The site studied here, on a bacterial ACT domain-containing protein, poses a mixed chemical problem. A helix presents a histidine and an arginine among small, mostly nonpolar side chains, while a neighbouring loop and strand expose backbone groups that can form hydrogen bonds. A binder has to cover the nonpolar surface without leaving polar groups buried and unpaired. All structures and effects described here are computed, and none comes from experiment.

Target sequence: MHAFHIHYRNTQGTLMRILTAVSRRGLEIHYLRALSSGSEHRADILLEVNPKQIGQLCRDWHAIVDVTDVRVGSPTPEMLGAAAGFGGPHPPASAGASGRSATAAMA

Starting nanobody (VHH): QVQLVESGGGLVQAGGSLRLSCAASGIILSEGIVAWYRQDPGKQRALVARILDDGGTVYDDSVKGRFTISRDNAKNTVHLQMNSLKPEDTAVYYCNAYDIEGSETYWGQGTQVTVSS

Structure prediction before any mutation:
């Protein structure tokens, strides 16, 4: 399991291109979160991939003009907990302090 | 350690040309993804052009047909040929290199480009 943090600009078309790179390779998305603040956007994606596939994805994503940075790391406890907790209560606890740009994602 | 050094900036008249260079040490540019970004005062850096390790290129729409990114593997250098310059092209230009294997990003210190009308 590897976590990918993809920074990009401005359009919902860009997010779909990011996700299309994953789906064209037949990869299962175990966790996805899309965040925005002003003009800055980040997609956080949890994938089961080998080192060769990591390189291929990073190249595919950098071919997208609006992608500005790609970071690869270990899954966070939040990502693993959210993926393992799927099928639990929905929606999550009340959204009293959610960020302005947070999506209405069910975690 | 990795260093990226930009050169070739300066003052030029509208319609003129400049050639920016980014020379690298501590990283092999032909094995990474190299880009030029620009920064306007008070704004975040924006992509201008990118060259992939396979030689594929990506351009912002505002520079297509006027700017060309290229790589000189023998000199470990990436260039941005900037033609038909406009006052709107005035900015600080940064070289950026992404090390695919290490998943690390490196920045140069920037070079000023000023286009007078």
């Amino acid at each position: 399991m590897h976590a990918f943090h993809i920074h990009y600009r401005n359009t919902q078309g860009t997010l779909m291109r990011i996700l299309t790179a994953v789906s064209r390779r037949g990869l299962e998305i175990h966790y996805l979160r899309a965040l925005s603040s002003g003009s800055e956007h980040r997609a956080d994606i949890l994938l089961e991939v080998n080192p060769k596939q990591i390189g291929q994805l990073c190249r595919d994503w950098h071919a997208i003009v609006d992608v500005t940075d790609v970071r690869v790391g270990s899954p966070t406890p939040e990502m693993l907990g959210a993926a393992a907790g799927f099928g639990g209560p929905h929606p999550p606890a009340s959204a009293g302090a959610s960020g302005r740009s947070a999506t209405a994602a069910m975690a | 350690q990795v260093q990226l050094v930009e050169s070739g900036g300066g003052l030029v008249q509208a319609g003129g040309s400049l050639r920016l260079s980014c020379a690298a040490s501590g990283i092999i540019l032909s094995e990474g993804i190299v880009a030029w970004y620009r920064q306007d005062p008070g704004k975040q850096r924006a992509l201008v052009a990118r060259i992939l390790d396979d030689g594929g290129t990506v351009y912002d729409d505002s520079v297509k047909g006027r700017f060309t990114i290229s790589r000189d593997n023998a000199k470990n250098t990436v260039h941005l040929q900037m033609n038909s310059l406009k006052p709107e092209d005035t900015a600080v230009y940064y070289c950026n290199a992404y090390d695919i294997e290490g998943s690390e990003t490196y920045w140069g210190q920037g070079t000023q480009v000023t286009v007078s009308s």

Residues are numbered sequentially along each chain. Initially, nanobody I33, R50, L52 and Y98 surround target H62, nanobody D53 pairs with target R59, and CDR3 runs along the target strand. Every swap is in the nanobody, and each mutant is compared with its parent, the best design up to that point.

## Mutant 1: I33V

I33V, in CDR1, scores below the parent. The isoleucine rests against target H62, whereas the valine mutant cannot be placed reliably on the target. Valine is one carbon smaller and may cover the histidine less well.

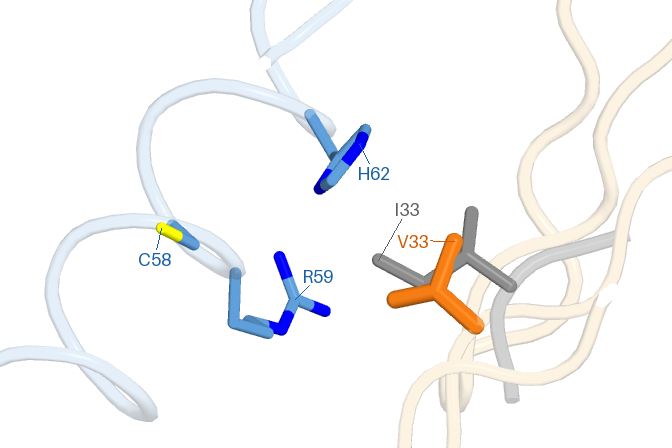
I33V near target C58, R59 and H62, with the old side chain gray, the new one orange and target residues blue. These views use one predicted model apiece and draw its polar contacts as dashes; the text goes by what most predictions agree on, which may be fewer bonds.

## Mutant 2: I33M

I33M is expected to enhance affinity. Methionine keeps the contact with target H62 and adds C58 and R59, probably because its longer, flexible chain can follow the helix surface. Nanobody L52 and D54 also engage target R59, D54 through a salt bridge, while nanobody R50 loses its hydrogen bond to the target I64 backbone. This mutant becomes the parent.

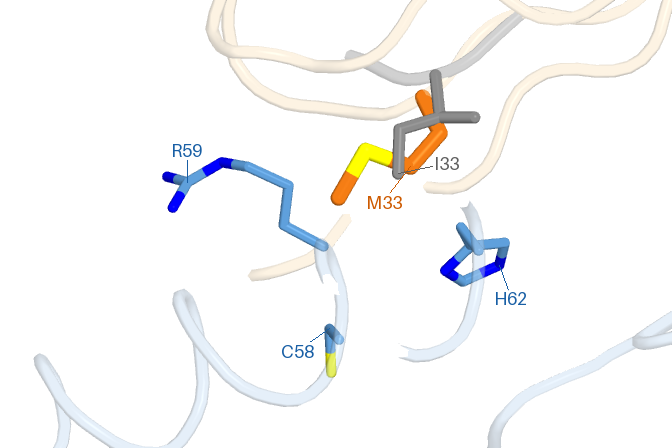
I33M beside target C58, R59 and H62.

## Mutant 3: S103A

The predicted effect of S103A, in CDR3, is strongly negative. The serine touches target V72 and hydrogen-bonds to its backbone. Alanine lacks the hydroxyl and yields no dependable model of the complex, suggesting that the bond helps hold this arrangement of the loop.

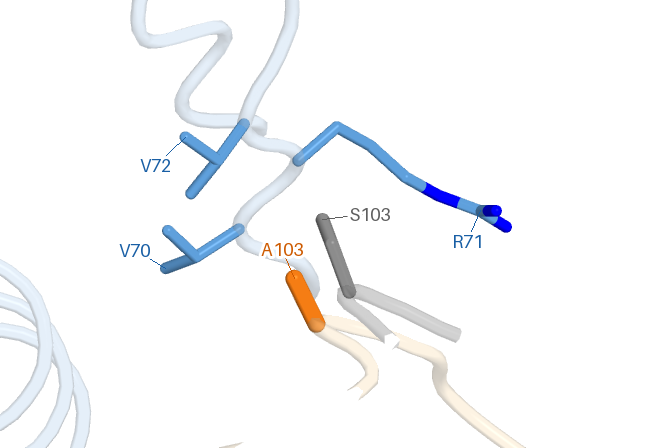
S103A with target V70, R71 and V72.

## Mutant 4: L52I

L52I, in CDR2, scores far below the parent. The leucine lies across target R59, H62 and A63, but with isoleucine the binding position is uncertain. The two residues are isomers, so shape probably matters here as well as hydrophobicity.

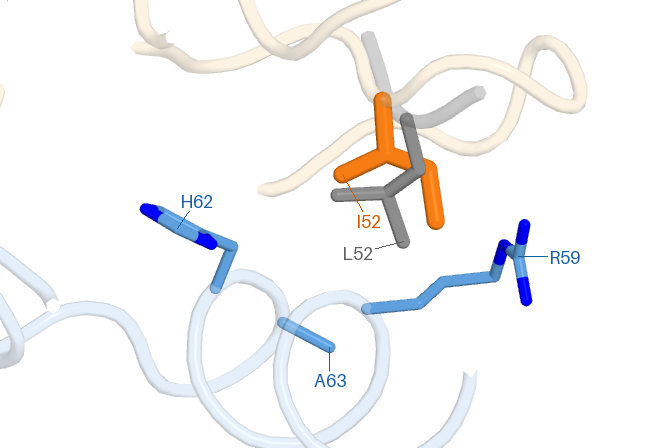
L52I facing target R59, H62 and A63.

## Mutant 5: Y98W

Y98W, in CDR3, is expected to reduce affinity sharply. The tyrosine contacts target C58, H62 and V70 and hydrogen-bonds to the V70 backbone. Tryptophan gives no well-defined complex, perhaps because its broader ring cannot reproduce that fit.

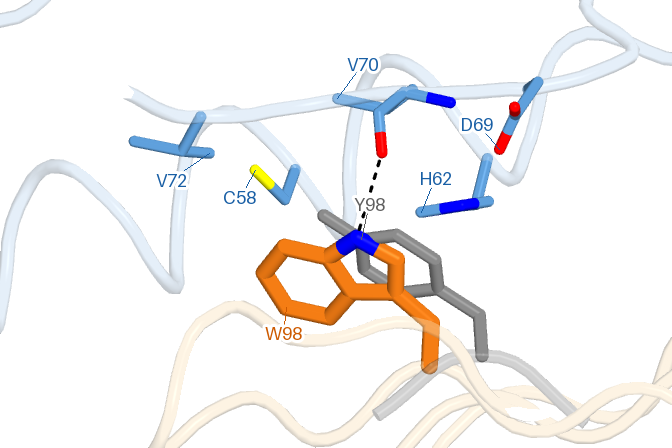
Y98W among target C58, H62, D69, V70 and V72.

## Mutant 6: Y98E

Y98E also scores far below the parent, and its placement is unresolved. Glutamate removes the ring that covers target C58, H62 and V70. It would also bring a negative charge near target D69, which may add to the cost.

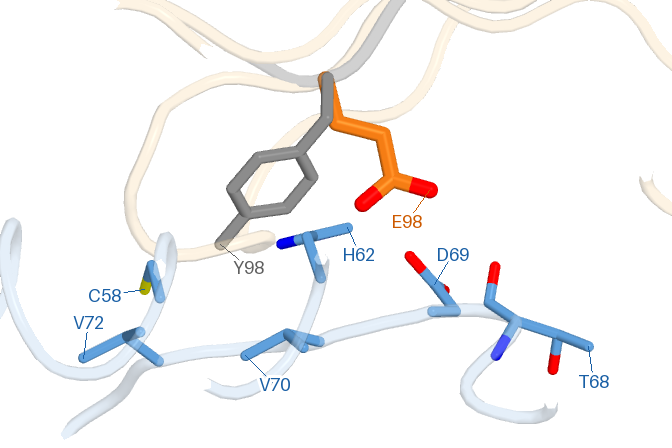
Y98E laid onto the parent's pose, with target C58, H62, D69 and V70.

## Mutant 7: R50N

For R50N, in CDR2, the predicted effect is large and negative. The arginine leans on target H62 and hydrogen-bonds to the backbone of H62 and V67. The mutant has no trustworthy docked structure, and asparagine is probably too short to span these groups.

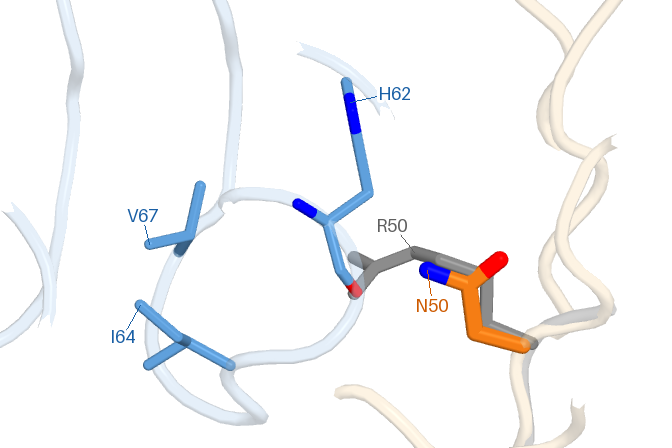
R50N laid onto the parent's pose, with target H62, I64 and V67.

## Mutant 8: Y98R

Y98R scores below the parent. Arginine keeps the hydrogen bond to the target V70 backbone and forms a salt bridge with D69, but gives up the ring's contacts with C58, H62 and V70. The nanobody shifts: its I100 and E101 gain helix contacts, while its M33 and L52 each lose one and its S103 loses the bond to target V72. The new charge pair apparently does not repay these losses.

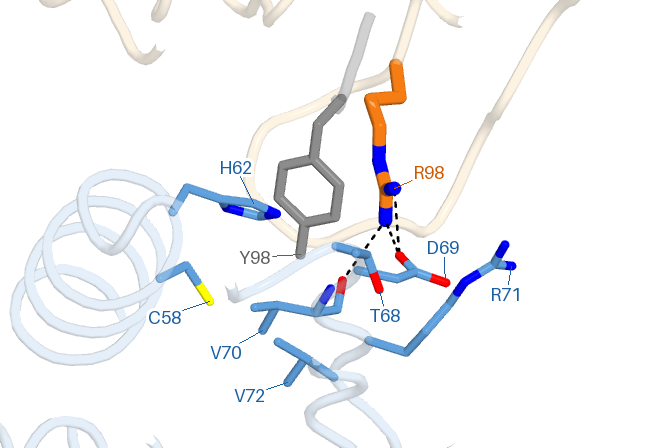
Y98R with target C58, H62, D69 and V70.

## Mutant 9: L52D/Y98M

L52D/Y98M is expected to reduce affinity greatly. Aspartate puts a charge where leucine covers target R59, H62 and A63, and methionine lacks the hydroxyl that tyrosine offers the target V70 backbone. No reliable complex emerges, and the two effects cannot be separated.

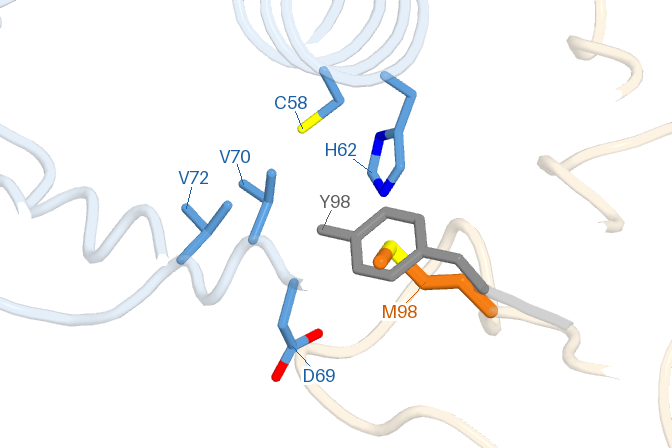
The Y98M swap laid onto the parent's pose, near target C58, H62 and V70.

## Mutant 10: D54L

D54L, in CDR2, has a strongly negative predicted effect. The aspartate lies against target R59 and forms a salt bridge with it. Leucine cannot pair with that charge, which may be why the model no longer settles on a binding position.

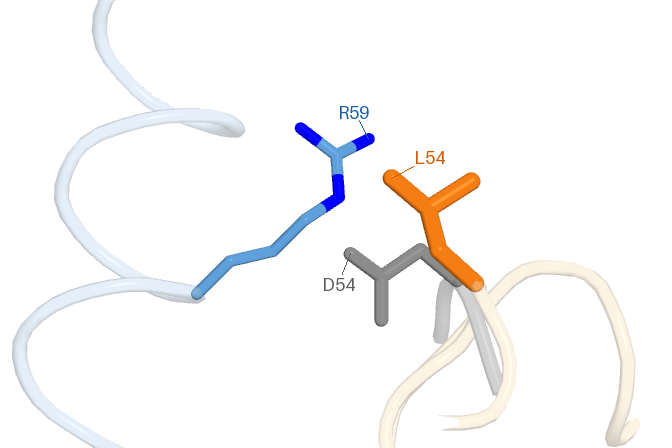
D54L next to target R59.

## Mutant 11: T105Y

T105Y, in CDR3, scores above the parent and is carried forward. Threonine makes only a hydrogen bond to target D69. Tyrosine lies over target D69 and V70 and hydrogen-bonds to H62 and the V70 backbone, although nanobody Y98 loses its packing against V70. The long ring with its polar tip seems well suited to bridging strand and helix.

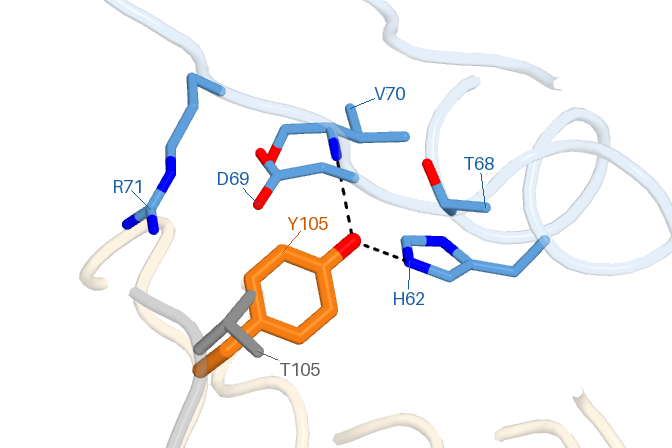
T105Y with target H62, D69 and V70.

## Mutant 12: L52I/D54E

L52I/D54E scores far below the new parent. Isoleucine retains the contacts with target R59, H62 and A63, but glutamate, despite its charge, does not hold the salt bridge to R59. Nanobody D53 loses its bridge too, and nanobody R50 its bond to the target V67 backbone, while M33 picks up target C58. L52I alone scored poorly in an earlier parent, so the loss cannot be assigned to D54E.

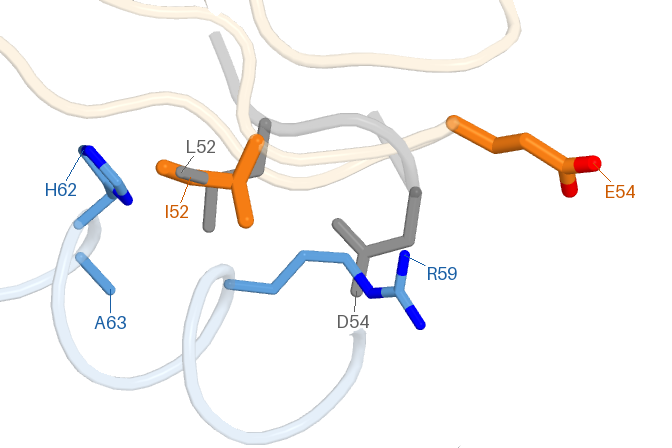
L52I/D54E beside target R59, H62 and A63.

## Mutant 13: Y98H/S103I

A large reduction in affinity is expected from Y98H/S103I. In the parent, these positions hydrogen-bond to target V70, R71 and V72 along the strand. Both swaps remove a hydroxyl and could loosen that attachment, but the modelled complex is too uncertain to show which matters.

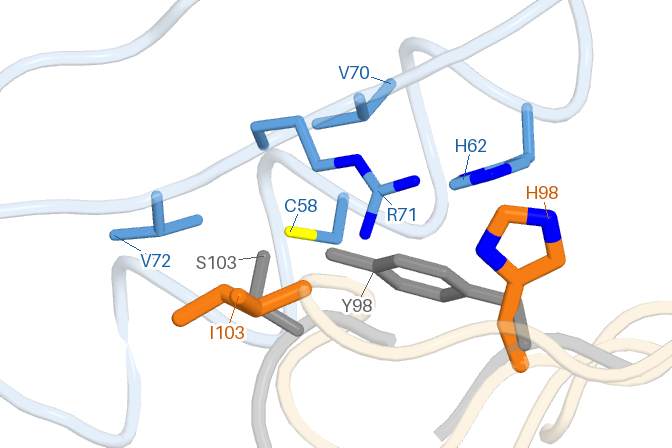
Y98H/S103I laid onto the parent's pose, with target H62, V70, R71 and V72.

## Mutant 14: Y98L

The predicted effect of Y98L is strongly negative, and the mutant cannot be positioned with confidence. Leucine might still cover target C58 and H62, but its side chain cannot replace the tyrosine's hydrogen bond to V70. That bond may be important to this parent's binding geometry.

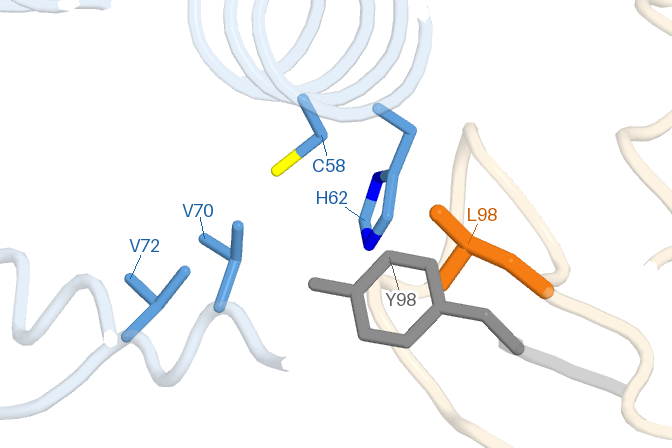
Y98L near target C58, H62, V70 and V72.

## Mutant 15: V58N

V58N, in CDR2, scores far below the parent. Valine contacts target A63 and V65. Asparagine still touches V65 and hydrogen-bonds to the backbone of H62 and A63, and nanobody R50 regains its bond to target I64. These gains do not explain the result, though stripping water from an amide at a nonpolar patch may be costly.

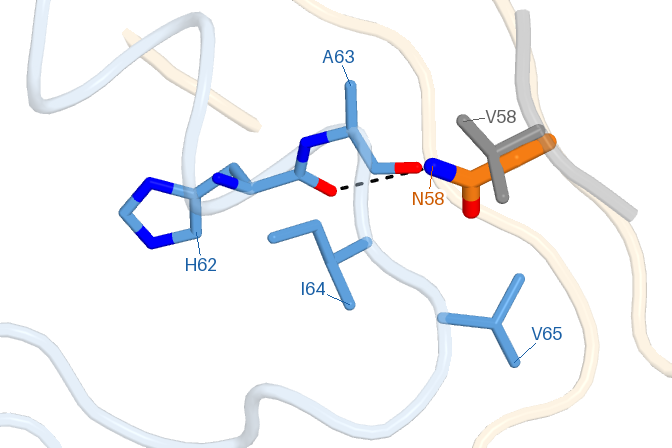
V58N against target H62, A63, I64 and V65.

## Mutant 16: S103A

S103A, now in the parent carrying T105Y, is again expected to reduce affinity sharply. Alanine still touches target V72, but the hydrogen bonds to R71 and V72 disappear. Nanobody L52 and D54 also lose packing against target A63 and R59, respectively. In this arrangement, nonpolar contact seems a poor substitute for the serine's bonds.

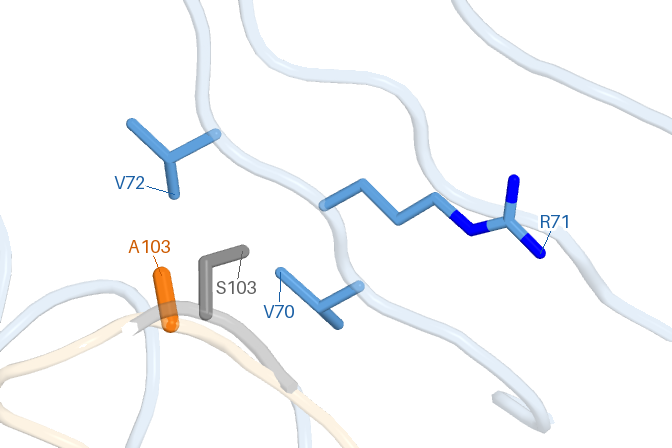
S103A beside target V70, R71 and V72.

## Mutant 17: Y98L/S103A

Y98L/S103A scores above the parent and replaces it, although each swap alone scores far below that same parent. The nanobody shifts, and both positions trade hydrogen bonds to the target strand for nonpolar contacts with the helix: L98 meets target C58 and R59, and A103 meets target P51 and I54.

Framework Y37 of the nanobody now hydrogen-bonds to target D69 and the T68 backbone. Nanobody M33 and D54 lose packing against target R59, and L47 against target V65. Removing both hydroxyls plausibly frees CDR3 to adopt a fit that neither swap supports alone.

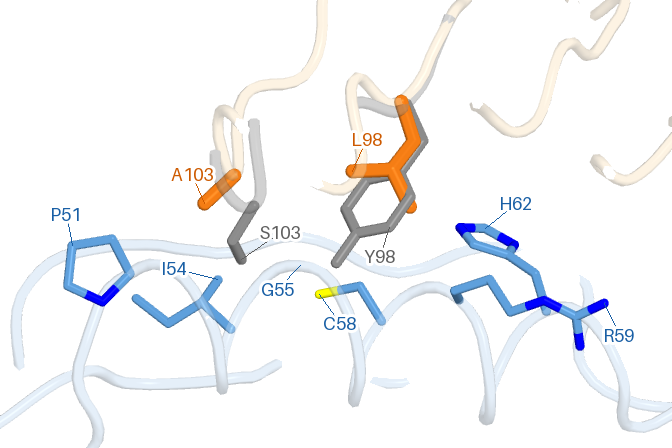
Y98L/S103A, with the old binder laid onto the new pose, near target P51, I54, C58 and R59.

## Mutant 18: L52F

L52F has a large negative predicted effect, and the parent is retained. Phenylalanine keeps the contacts with target H62 and A63 and adds R59. However, nanobody R50 exchanges its bonds to the target H62 and I64 backbone for another bond to H62, and nanobody Y37 loses its bond to target T68. The bulkier ring probably disturbs this network.

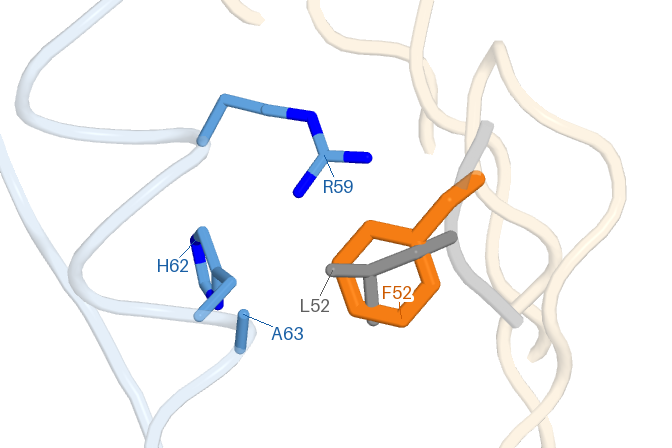
L52F facing target R59, H62 and A63.

## What the predictions favor

The best design is I33M/Y98L/S103A/T105Y, which scores far above the starting nanobody and has a confidently modelled interface.

Final sequence: QVQLVESGGGLVQAGGSLRLSCAASGIILSEGMVAWYRQDPGKQRALVARILDDGGTVYDDSVKGRFTISRDNAKNTVHLQMNSLKPEDTAVYYCNALDIEGAEYYWGQGTQVTVSS

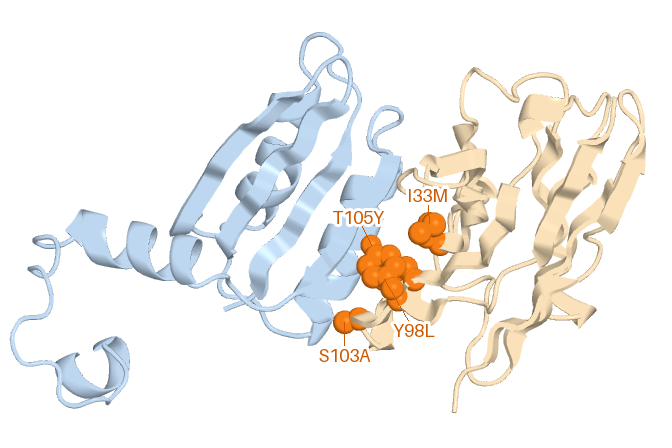
The final complex, with the target pale blue, the nanobody pale orange and the side chains that differ from the start as orange spheres.

The predictions favor enclosing target H62 with a flexible methionine at nanobody position 33, a leucine at 52 and a tyrosine at 105 that both covers it and hydrogen-bonds to it. A long arginine at 50 reaches the backbone of target H62, I64 and V67. Aspartates at 53 and 54 pair with target R59, and a small nonpolar residue at 58 suits target V65. In the framework, Y37 bonds to target T68 and D69, and R45 forms a salt bridge with D69, though it sits near the like charge of target R71.

Nanobody positions 98 and 103 are best treated as a pair. Tyrosine with serine engages the target strand, while leucine with alanine engages the helix and scores higher in the background tested. The predictions argue against mixing these pairs, shortening 33 or 50, reshaping or enlarging 52, removing the charge at 54, making 58 polar, or placing a charge or a larger ring at 98.